# Nanobody interface notes: uracil-DNA glycosylase-like domain-containing protein (Gammaproteobacteria)

Target sequence, numbered along the chain: MLQPKIMLSVGRISAQSLLQTDTPVGRLRGRVHRFGEGQIPLVVTYHPAYLLRSPDQKAKAWDDLQLAVKTFSNLT

Starting nanobody, also numbered sequentially: QVQLVESGGGLVQAGGSLRLSCAASGSISSINAMGWYRQAPGKERELVAAIMFGDVTNYADSVKGRFTISRDNAKNTVYLQMNSLKPEDTAVYYCNFIELPRGGVFYLLGNYWGKGTPVTVSS

Modelled complex:
Amino acid sequence: MLQPKIMLSVGRISAQSLLQTDTPVGRLRGRVHRFGEGQIPLVVTYHPAYLLRSPDQKAKAWDDLQLAVKTFSNLT
Amino acid sequence: QVQLVESGGGLVQAGGSLRLSCAASGSISSINAMGWYRQAPGKERELVAAIMFGDVTNYADSVKGRFTISRDNAKNTVYLQMNSLKPEDTAVYYCNFIELPRGGVFYLLGNYWGKGTPVTVSS
Repeated sequence: MLQPKIMLSVGRISAQSLLQTDTPVGRLRGRVHRFGEGQIPLVVTYHPAYLLRSPDQKAKAWDDLQLAVKTFSNLT
Repeated sequence: QVQLVESGGGLVQAGGSLRLSCAASGSISSINAMGWYRQAPGKERELVAAIMFGDVTNYADSVKGRFTISRDNAKNTVYLQMNSLKPEDTAVYYCNFIELPRGGVFYLLGNYWGKGTPVTVSS
């Protein structure tokens, strides 16, 4: 099976299930996690529905996406 | 691979308007995030506006209320409507396209930049 080079998890349910944790997204985001046997880099960010209710967090979501992009560039 | 073609830049008087376009072509997933950056001479490139999955938009404070980012998914094109332009908006504007697959967990497929479109706002 093809292994993804990097993963971006969007929202609480996805992130908490993948990382098997109760830790909220606000504490999971902002850093690179490792997922599964392949130790695939995983970046966590907020779900769009949350951002619509919390506009002051939109910049953080963009920062998380840029972290994923930077990490991806290091893999290629 | 994705290719980006920027257009709409040029010379405009202060108070005027421009509409920048960035068209993405090639093999494209159904989901993407796109942004506009600008770089004035001697300054660092800065984020101007972004449109993310779920049509969540984000703007630099210096452009809020004057600039609007939007997109046409059928054309794989993102737009930046720039109103009430000021000389300090003078810069080369760059389109950034981040290719994502479908799903609640995204795999980053690619990160692409346009070559830039110059905008000059004269007083």

Every structure and every effect on binding described here comes from a prediction model; nothing has been measured in a laboratory.

## CDR1 and CDR3 at Leu65

Step 1 combines A33T + I98L. In the starting design, Ala33 in CDR1 only grazes the target's Trp62 and Leu65, while Ile98 in CDR3 sits against Leu65 and Val69. The pair is expected to leave affinity about unchanged, so the template stays as it is. Thr33 now rests on Leu65, whereas Leu98 keeps Val69 and gives up Leu65. One contact gained for one lost may be why the result is level.

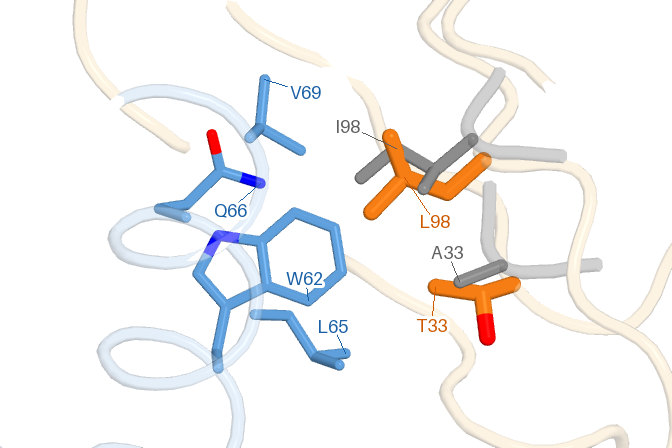
A33T and I98L near target residues Trp62, Leu65, Gln66 and Val69, with the old side chains in gray, the new ones in orange and the target in blue. Dashes in these pictures mark polar contacts in a single prediction; the text counts only contacts that most of the models share.

## CDR2 over Pro48, Lys58 and Trp62

Step 2 brings G54D + V56Y. Gly54 just brushes the target's Pro48; Val56 lies on Pro48, Leu51 and Lys58. This version ranks lower, and the template is kept. The model settles on no dependable placement for either new residue. Tyrosine is much larger than valine and may not fit the same space, but the two mutations cannot be told apart here.

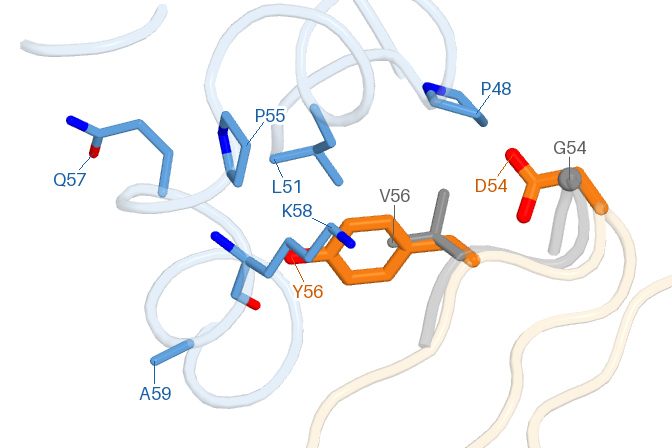
V56Y and G54D, laid onto the earlier design's pose, near target residues Pro48, Leu51, Lys58 and Ala59.

Step 3 is a single mutation, M52T. Met52 covers the target's Ala61 and Trp62. The change is expected to reduce affinity, and Met52 remains in the template. Thr52 has no reliably modelled position, so its contacts cannot be read. A plausible reason is that threonine is shorter and more polar than methionine, and so offers less to a surface of alanine and tryptophan.

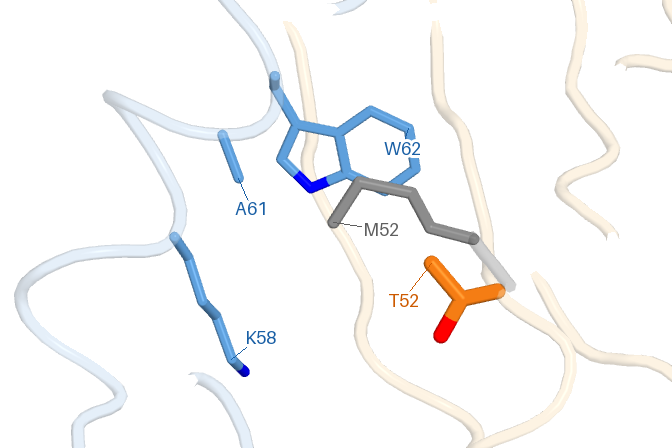
M52T near target residues Lys58, Ala61 and Trp62.

## CDR3 along Leu8 and Val10, with CDR2 alongside

Step 4 is F106Y. Phe106 in CDR3 pairs with the target's Leu8 through a backbone-to-backbone hydrogen bond, and its ring rests on Leu8 and Val10. Tyr106 ranks higher and enters the template. It keeps all of those contacts, while nearby Gly104 loses its backbone hydrogen bond with Val10. The listed contacts therefore do not explain the gain.

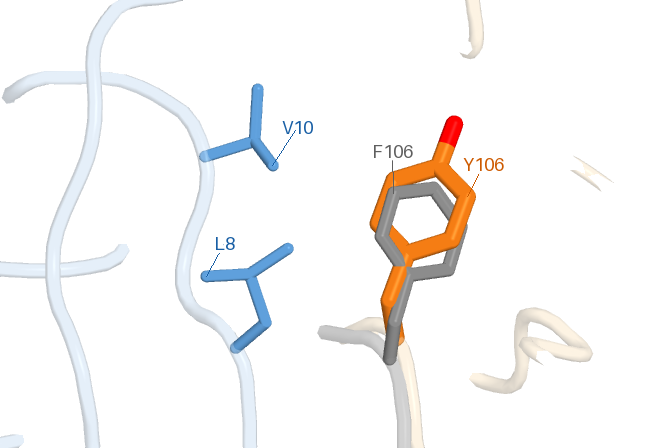
F106Y near target residues Leu8 and Val10.

Step 5 joins M52V + D55G + V105T. Met52 touches Ala61 and Trp62, Asp55 has no steady contact with the target, and Val105 sits on the target's Met7. The trio ranks lower and is set aside. Val52 reaches Trp62 and Leu65 but not Ala61; Gly55 still touches nothing steadily; Thr105 keeps Met7 and adds a hydrogen bond to Ser14. An extra hydrogen bond is evidently not enough to lift this combination, and the contacts do not show which mutation costs it.

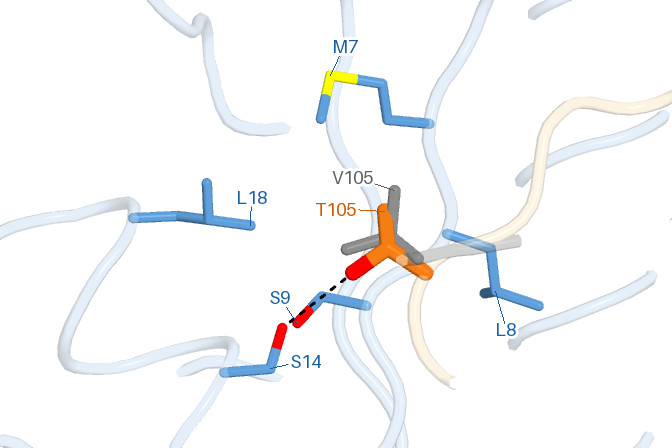
V105T near target residues Met7, Leu8, Ser14 and Leu18.

Step 6 tests V56S + N58M + Y106F. Val56 lies on Pro48, Leu51 and Lys58, Asn58 rests on Lys58, and Tyr106 holds Leu8 and Val10 as before. Reduced affinity is the prediction, so the template does not change. None of the three new residues is placed with confidence. Serine is smaller and more polar than valine, which may suit Pro48 and Leu51 poorly, though the other two mutations could share the blame.

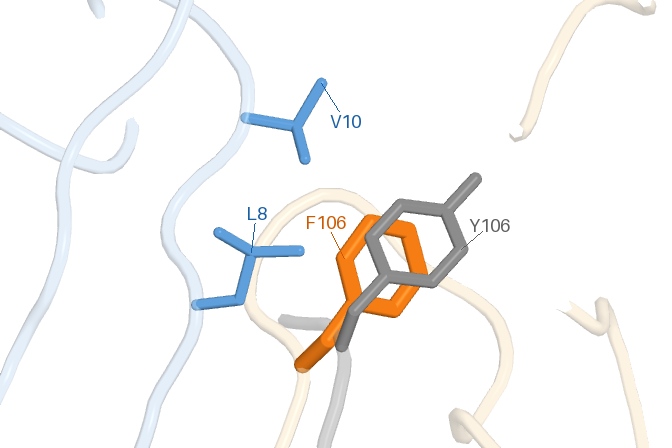
Y106F near target residues Leu8 and Val10.

## CDR1 beside Trp62, and its neighbors

Step 7 pairs M34L + P101R. Met34 in CDR1 makes only slight contact with Trp62, and Pro101 in CDR3 has no steady target contact. Together they are expected to enhance affinity, and both are carried forward. Leu34 still only skims Trp62, and Arg101 touches nothing steadily. Around them, Ile98 trades Leu65 for Trp62, and Tyr107 trades Pro4 for Lys5. Nothing in these contacts accounts clearly for the improvement or divides it between the two.

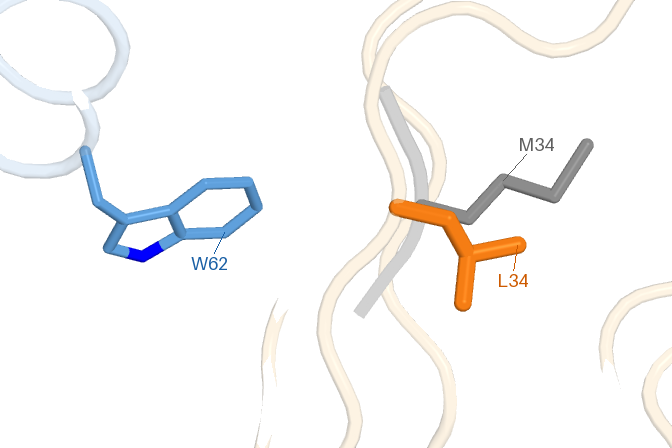
M34L near target residue Trp62.

Step 8 combines A33V + F53E + Y106V. Ala33 grazes Trp62 and Leu65, Phe53 in CDR2 covers Leu8, Val10 and Pro48, and Tyr106 holds Leu8 and Val10. The set ranks lower, leaving the template alone. Val33 settles on Leu65, Glu53 loses all steady contact, and Val106 keeps its backbone hydrogen bond with Leu8 but no longer reaches Val10. Tyr37's hydrogen bond to Trp62 also goes. Putting a charge where an aromatic ring met nonpolar residues is a likely part of the cost.

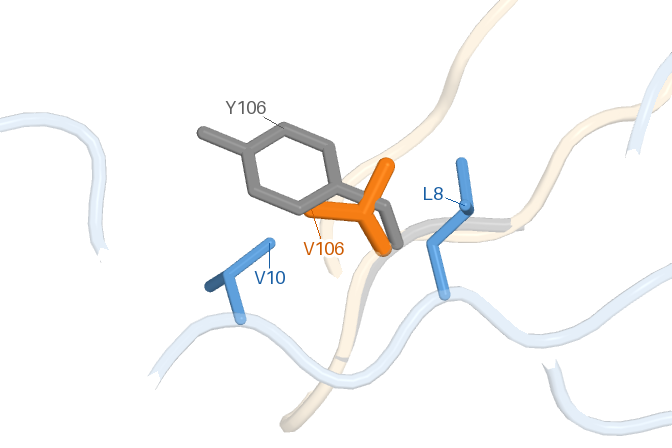
Y106V near target residues Leu8 and Val10.

Step 9 makes A33N + M52V + Y106F. Ala33 again only grazes Trp62 and Leu65, Met52 now spans Ala61, Trp62 and Leu65, and Tyr106 is as before. This combination ranks higher and becomes the template, returning position 106 to phenylalanine. Asn33 rests on Leu65, while Val52 and Phe106 reproduce the contacts of the residues they replace. Elsewhere, Asn96 gains a hydrogen bond to Gln66 and Phe53 reaches Thr45. These additions may help, but the credit belongs to the group.

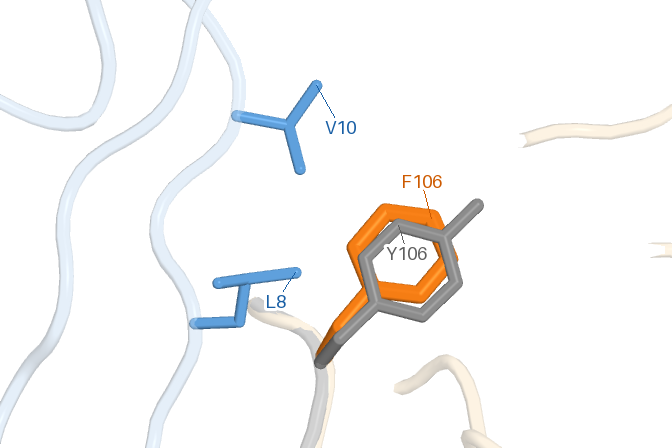
Y106F near target residues Leu8 and Val10.

## CDR2 at Lys58

Step 10 is T57E. Thr57 barely meets the target's Lys58. The mutation is expected to make no real difference to affinity, and Thr57 stays. Glu57 meets Lys58 just as lightly. Opposite charges could attract here, but no firm contact forms, which fits the flat result.

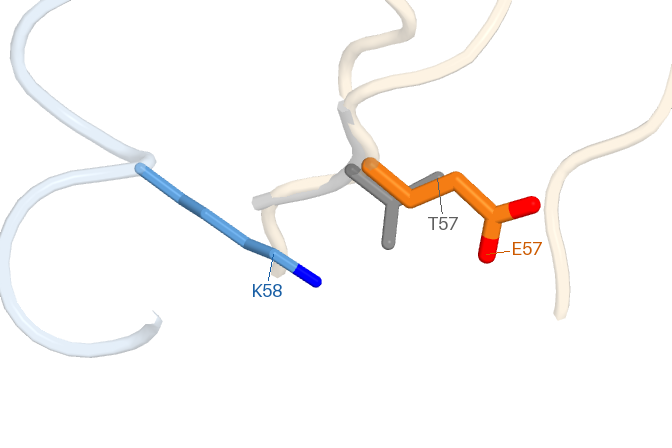
T57E near target residue Lys58.

Step 11 is V56T. Val56 now touches Pro48, Leu51, Leu52 and Lys58. A large drop in affinity is predicted, and valine is retained. Thr56 keeps Leu51 and Lys58 but loses Pro48 and Leu52, and Leu100 in CDR3 comes away from Leu65. The two side chains are close in size, so the likely difference is polarity: threonine puts a hydroxyl where valine offers only hydrocarbon.

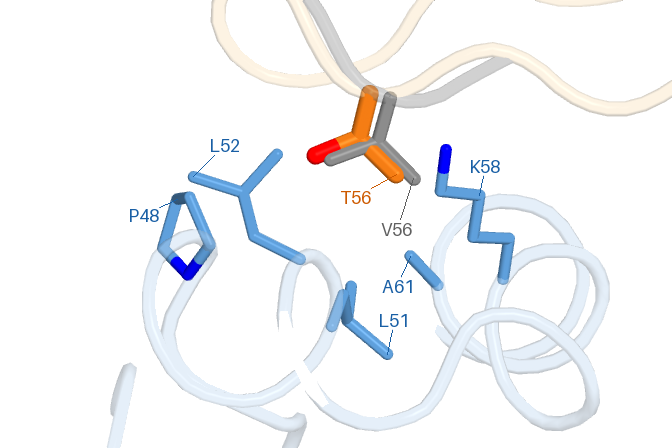
V56T near target residues Pro48, Leu51, Leu52 and Lys58.

Step 12 repeats V56T alongside N33Q + L34Q. Asn33 rests on Leu65, Leu34 skims Trp62, and Val56 has the same four partners. The triple mutant ranks far lower and is dropped. Both glutamines touch what their predecessors touched, while Thr56 again lacks Pro48 and Leu52. The hydrogen bond from Asn96 to Gln66 disappears too. V56T alone already carries a large predicted penalty, so the glutamines' own effect stays unknown.

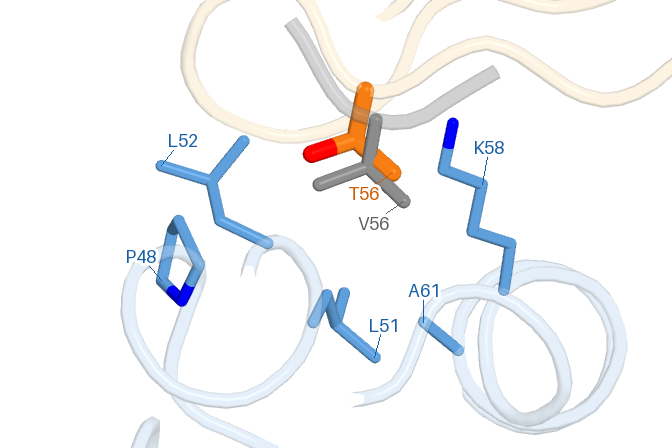
V56T, from the triple mutant, near target residues Pro48, Leu51, Leu52 and Lys58.

## From the Ile6 edge back to Trp62

Step 13 is L108I. Leu108 in CDR3 shares a backbone-to-backbone hydrogen bond with the target's Ile6 and lies on Ile6, Val69 and Phe72. Isoleucine here is expected to reduce affinity greatly, so leucine stays. Ile108 still meets Ile6 and Phe72 and picks up Ala68, but loses Val69 and the backbone hydrogen bond. Both residues are equally greasy, so the change of shape is the likelier cause.

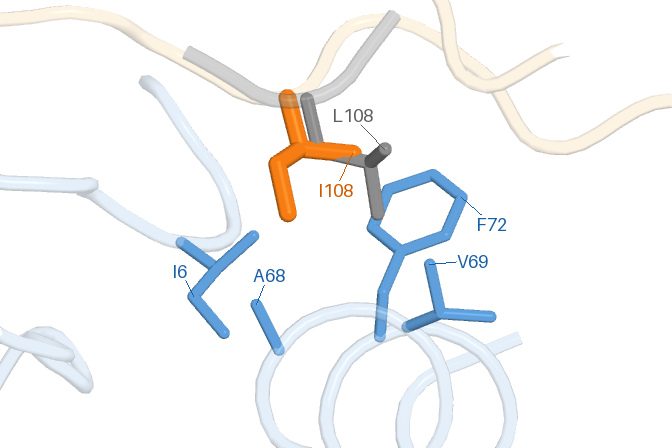
L108I near target residues Ile6, Ala68, Val69 and Phe72.

Step 14 is N58E. Asn58 in CDR2 touches Lys58 and Ala59 of the target. The mutant ranks lower, and the template holds. Glu58 keeps Ala59 but not Lys58, while Val52 and Leu100 both lose Leu65. A negative charge might be expected to favor a lysine, so charge alone does not explain this result.

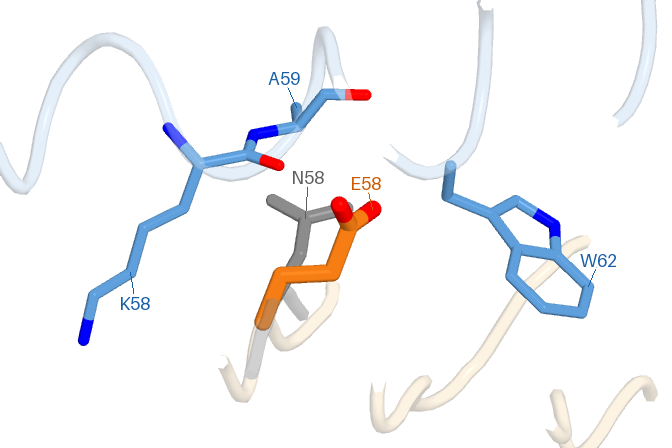
N58E near target residues Lys58, Ala59 and Trp62.

Step 15 couples N33W + N96K. Asn33 rests on Leu65, and Asn96 in CDR3 hydrogen-bonds to Gln66. Affinity is predicted to fall sharply, and both asparagines stay. Neither new side chain has a trustworthy placement. Tryptophan is far bulkier than asparagine and may crowd this spot, but the lysine could matter as much.

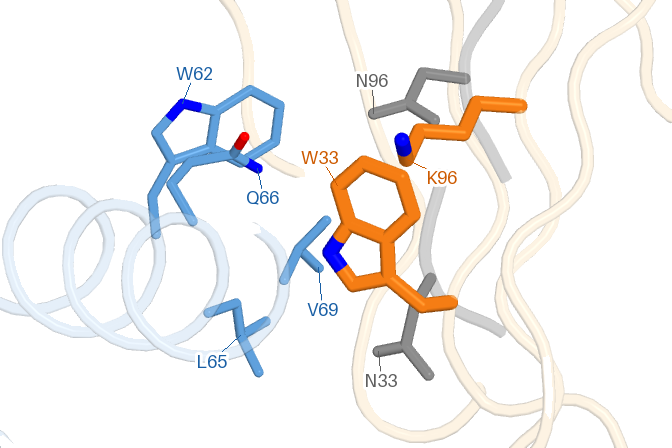
N33W and N96K near target residues Trp62, Leu65, Gln66 and Val69.

Step 16 is L100A. Leu100 lies against the target's Leu65. The mutant ranks far lower, and leucine is kept. Ala100 has no steady contact with the target, probably because its side chain is too small to replace the nonpolar surface that leucine provides.

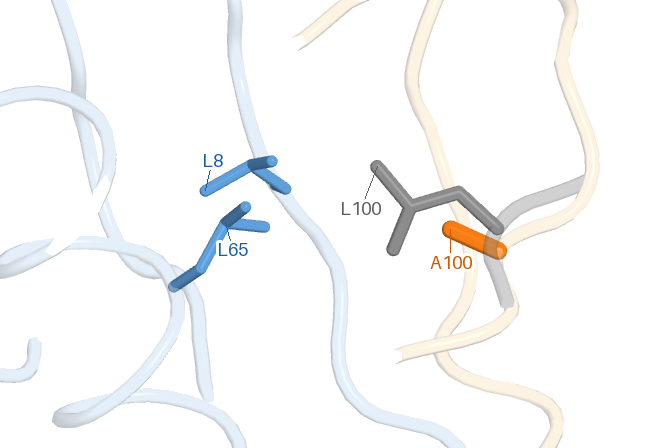
L100A near target residues Leu8 and Leu65.

Step 17 pairs A50G + T57P. Ala50 in CDR2 sits on Trp62, and Thr57 brushes Lys58. A severe loss of affinity is predicted, so the template stands. Neither Gly50 nor Pro57 keeps a steady contact, and neighbors slip as well: Val52 leaves Ala61, Val56 leaves Pro48 and Asn58 leaves Ala59. Glycine removes the small nonpolar group facing Trp62, and proline may disturb the loop's backbone; the two effects are not separated.

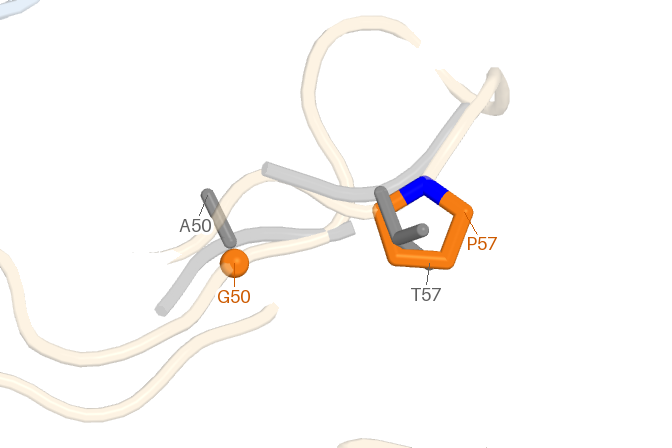
A50G and T57P, with the old binder laid onto the new pose and no target residue close enough to be drawn.

## The final design

The best design is the template from step 9, which differs from the start by A33N + M34L + M52V + P101R. It ranks far higher than the starting nanobody in the predictions.

Final nanobody: QVQLVESGGGLVQAGGSLRLSCAASGSISSINNLGWYRQAPGKERELVAAIVFGDVTNYADSVKGRFTISRDNAKNTVYLQMNSLKPEDTAVYYCNFIELRRGGVFYLLGNYWGKGTPVTVSS

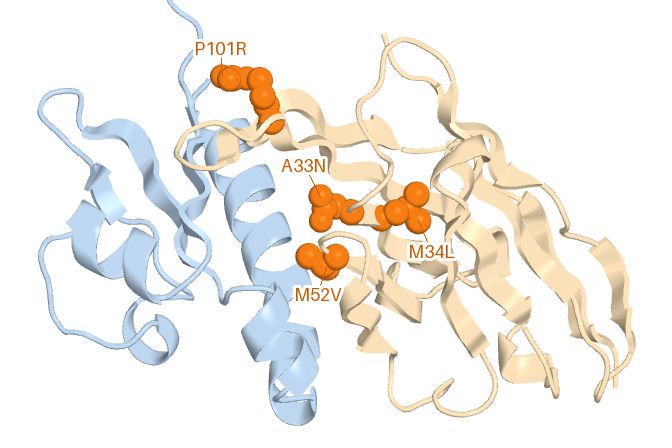
The whole final complex, with the target in pale blue, the binder in pale orange and the side chains that differ from the start as orange spheres.

## What this target wants from a binder

The predictions favor a largely nonpolar binder surface. In CDR2, position 56 needs a compact hydrocarbon side chain: valine meets Pro48, Leu51, Leu52 and the Lys58 side chain, and threonine alone is costly. Position 52 also favors a nonpolar residue over Ala61, Trp62 and Leu65. Threonine alone ranks lower there, while valine appears in one weaker and one stronger combination. Phe53 and Ala50 look worth keeping, though their replacements were tested only alongside others. Asn58 is preferred to glutamate, and position 57 tolerates glutamate.

In CDR3, leucine is strongly favored at 100, against Leu65, and at 108, against Ile6, Val69 and Phe72. Neither alanine at 100 nor isoleucine at 108 is an adequate substitute. Position 106 suits an aromatic residue beside Leu8 and Val10; both phenylalanine and tyrosine occur in improved designs. Asn96 offers a useful polar contact with Gln66, but its value is not isolated.

In CDR1, Asn33 and Leu34 belong to improved combinations, without individual proof. Arg101 is similar, and has no steady contact to explain a benefit. The clearest things to avoid are polar replacements at 52 and 56 and a shortened side chain at 100. More tentatively, the predictions also warn against a charge at 53 and a bulky ring at 33 or 56.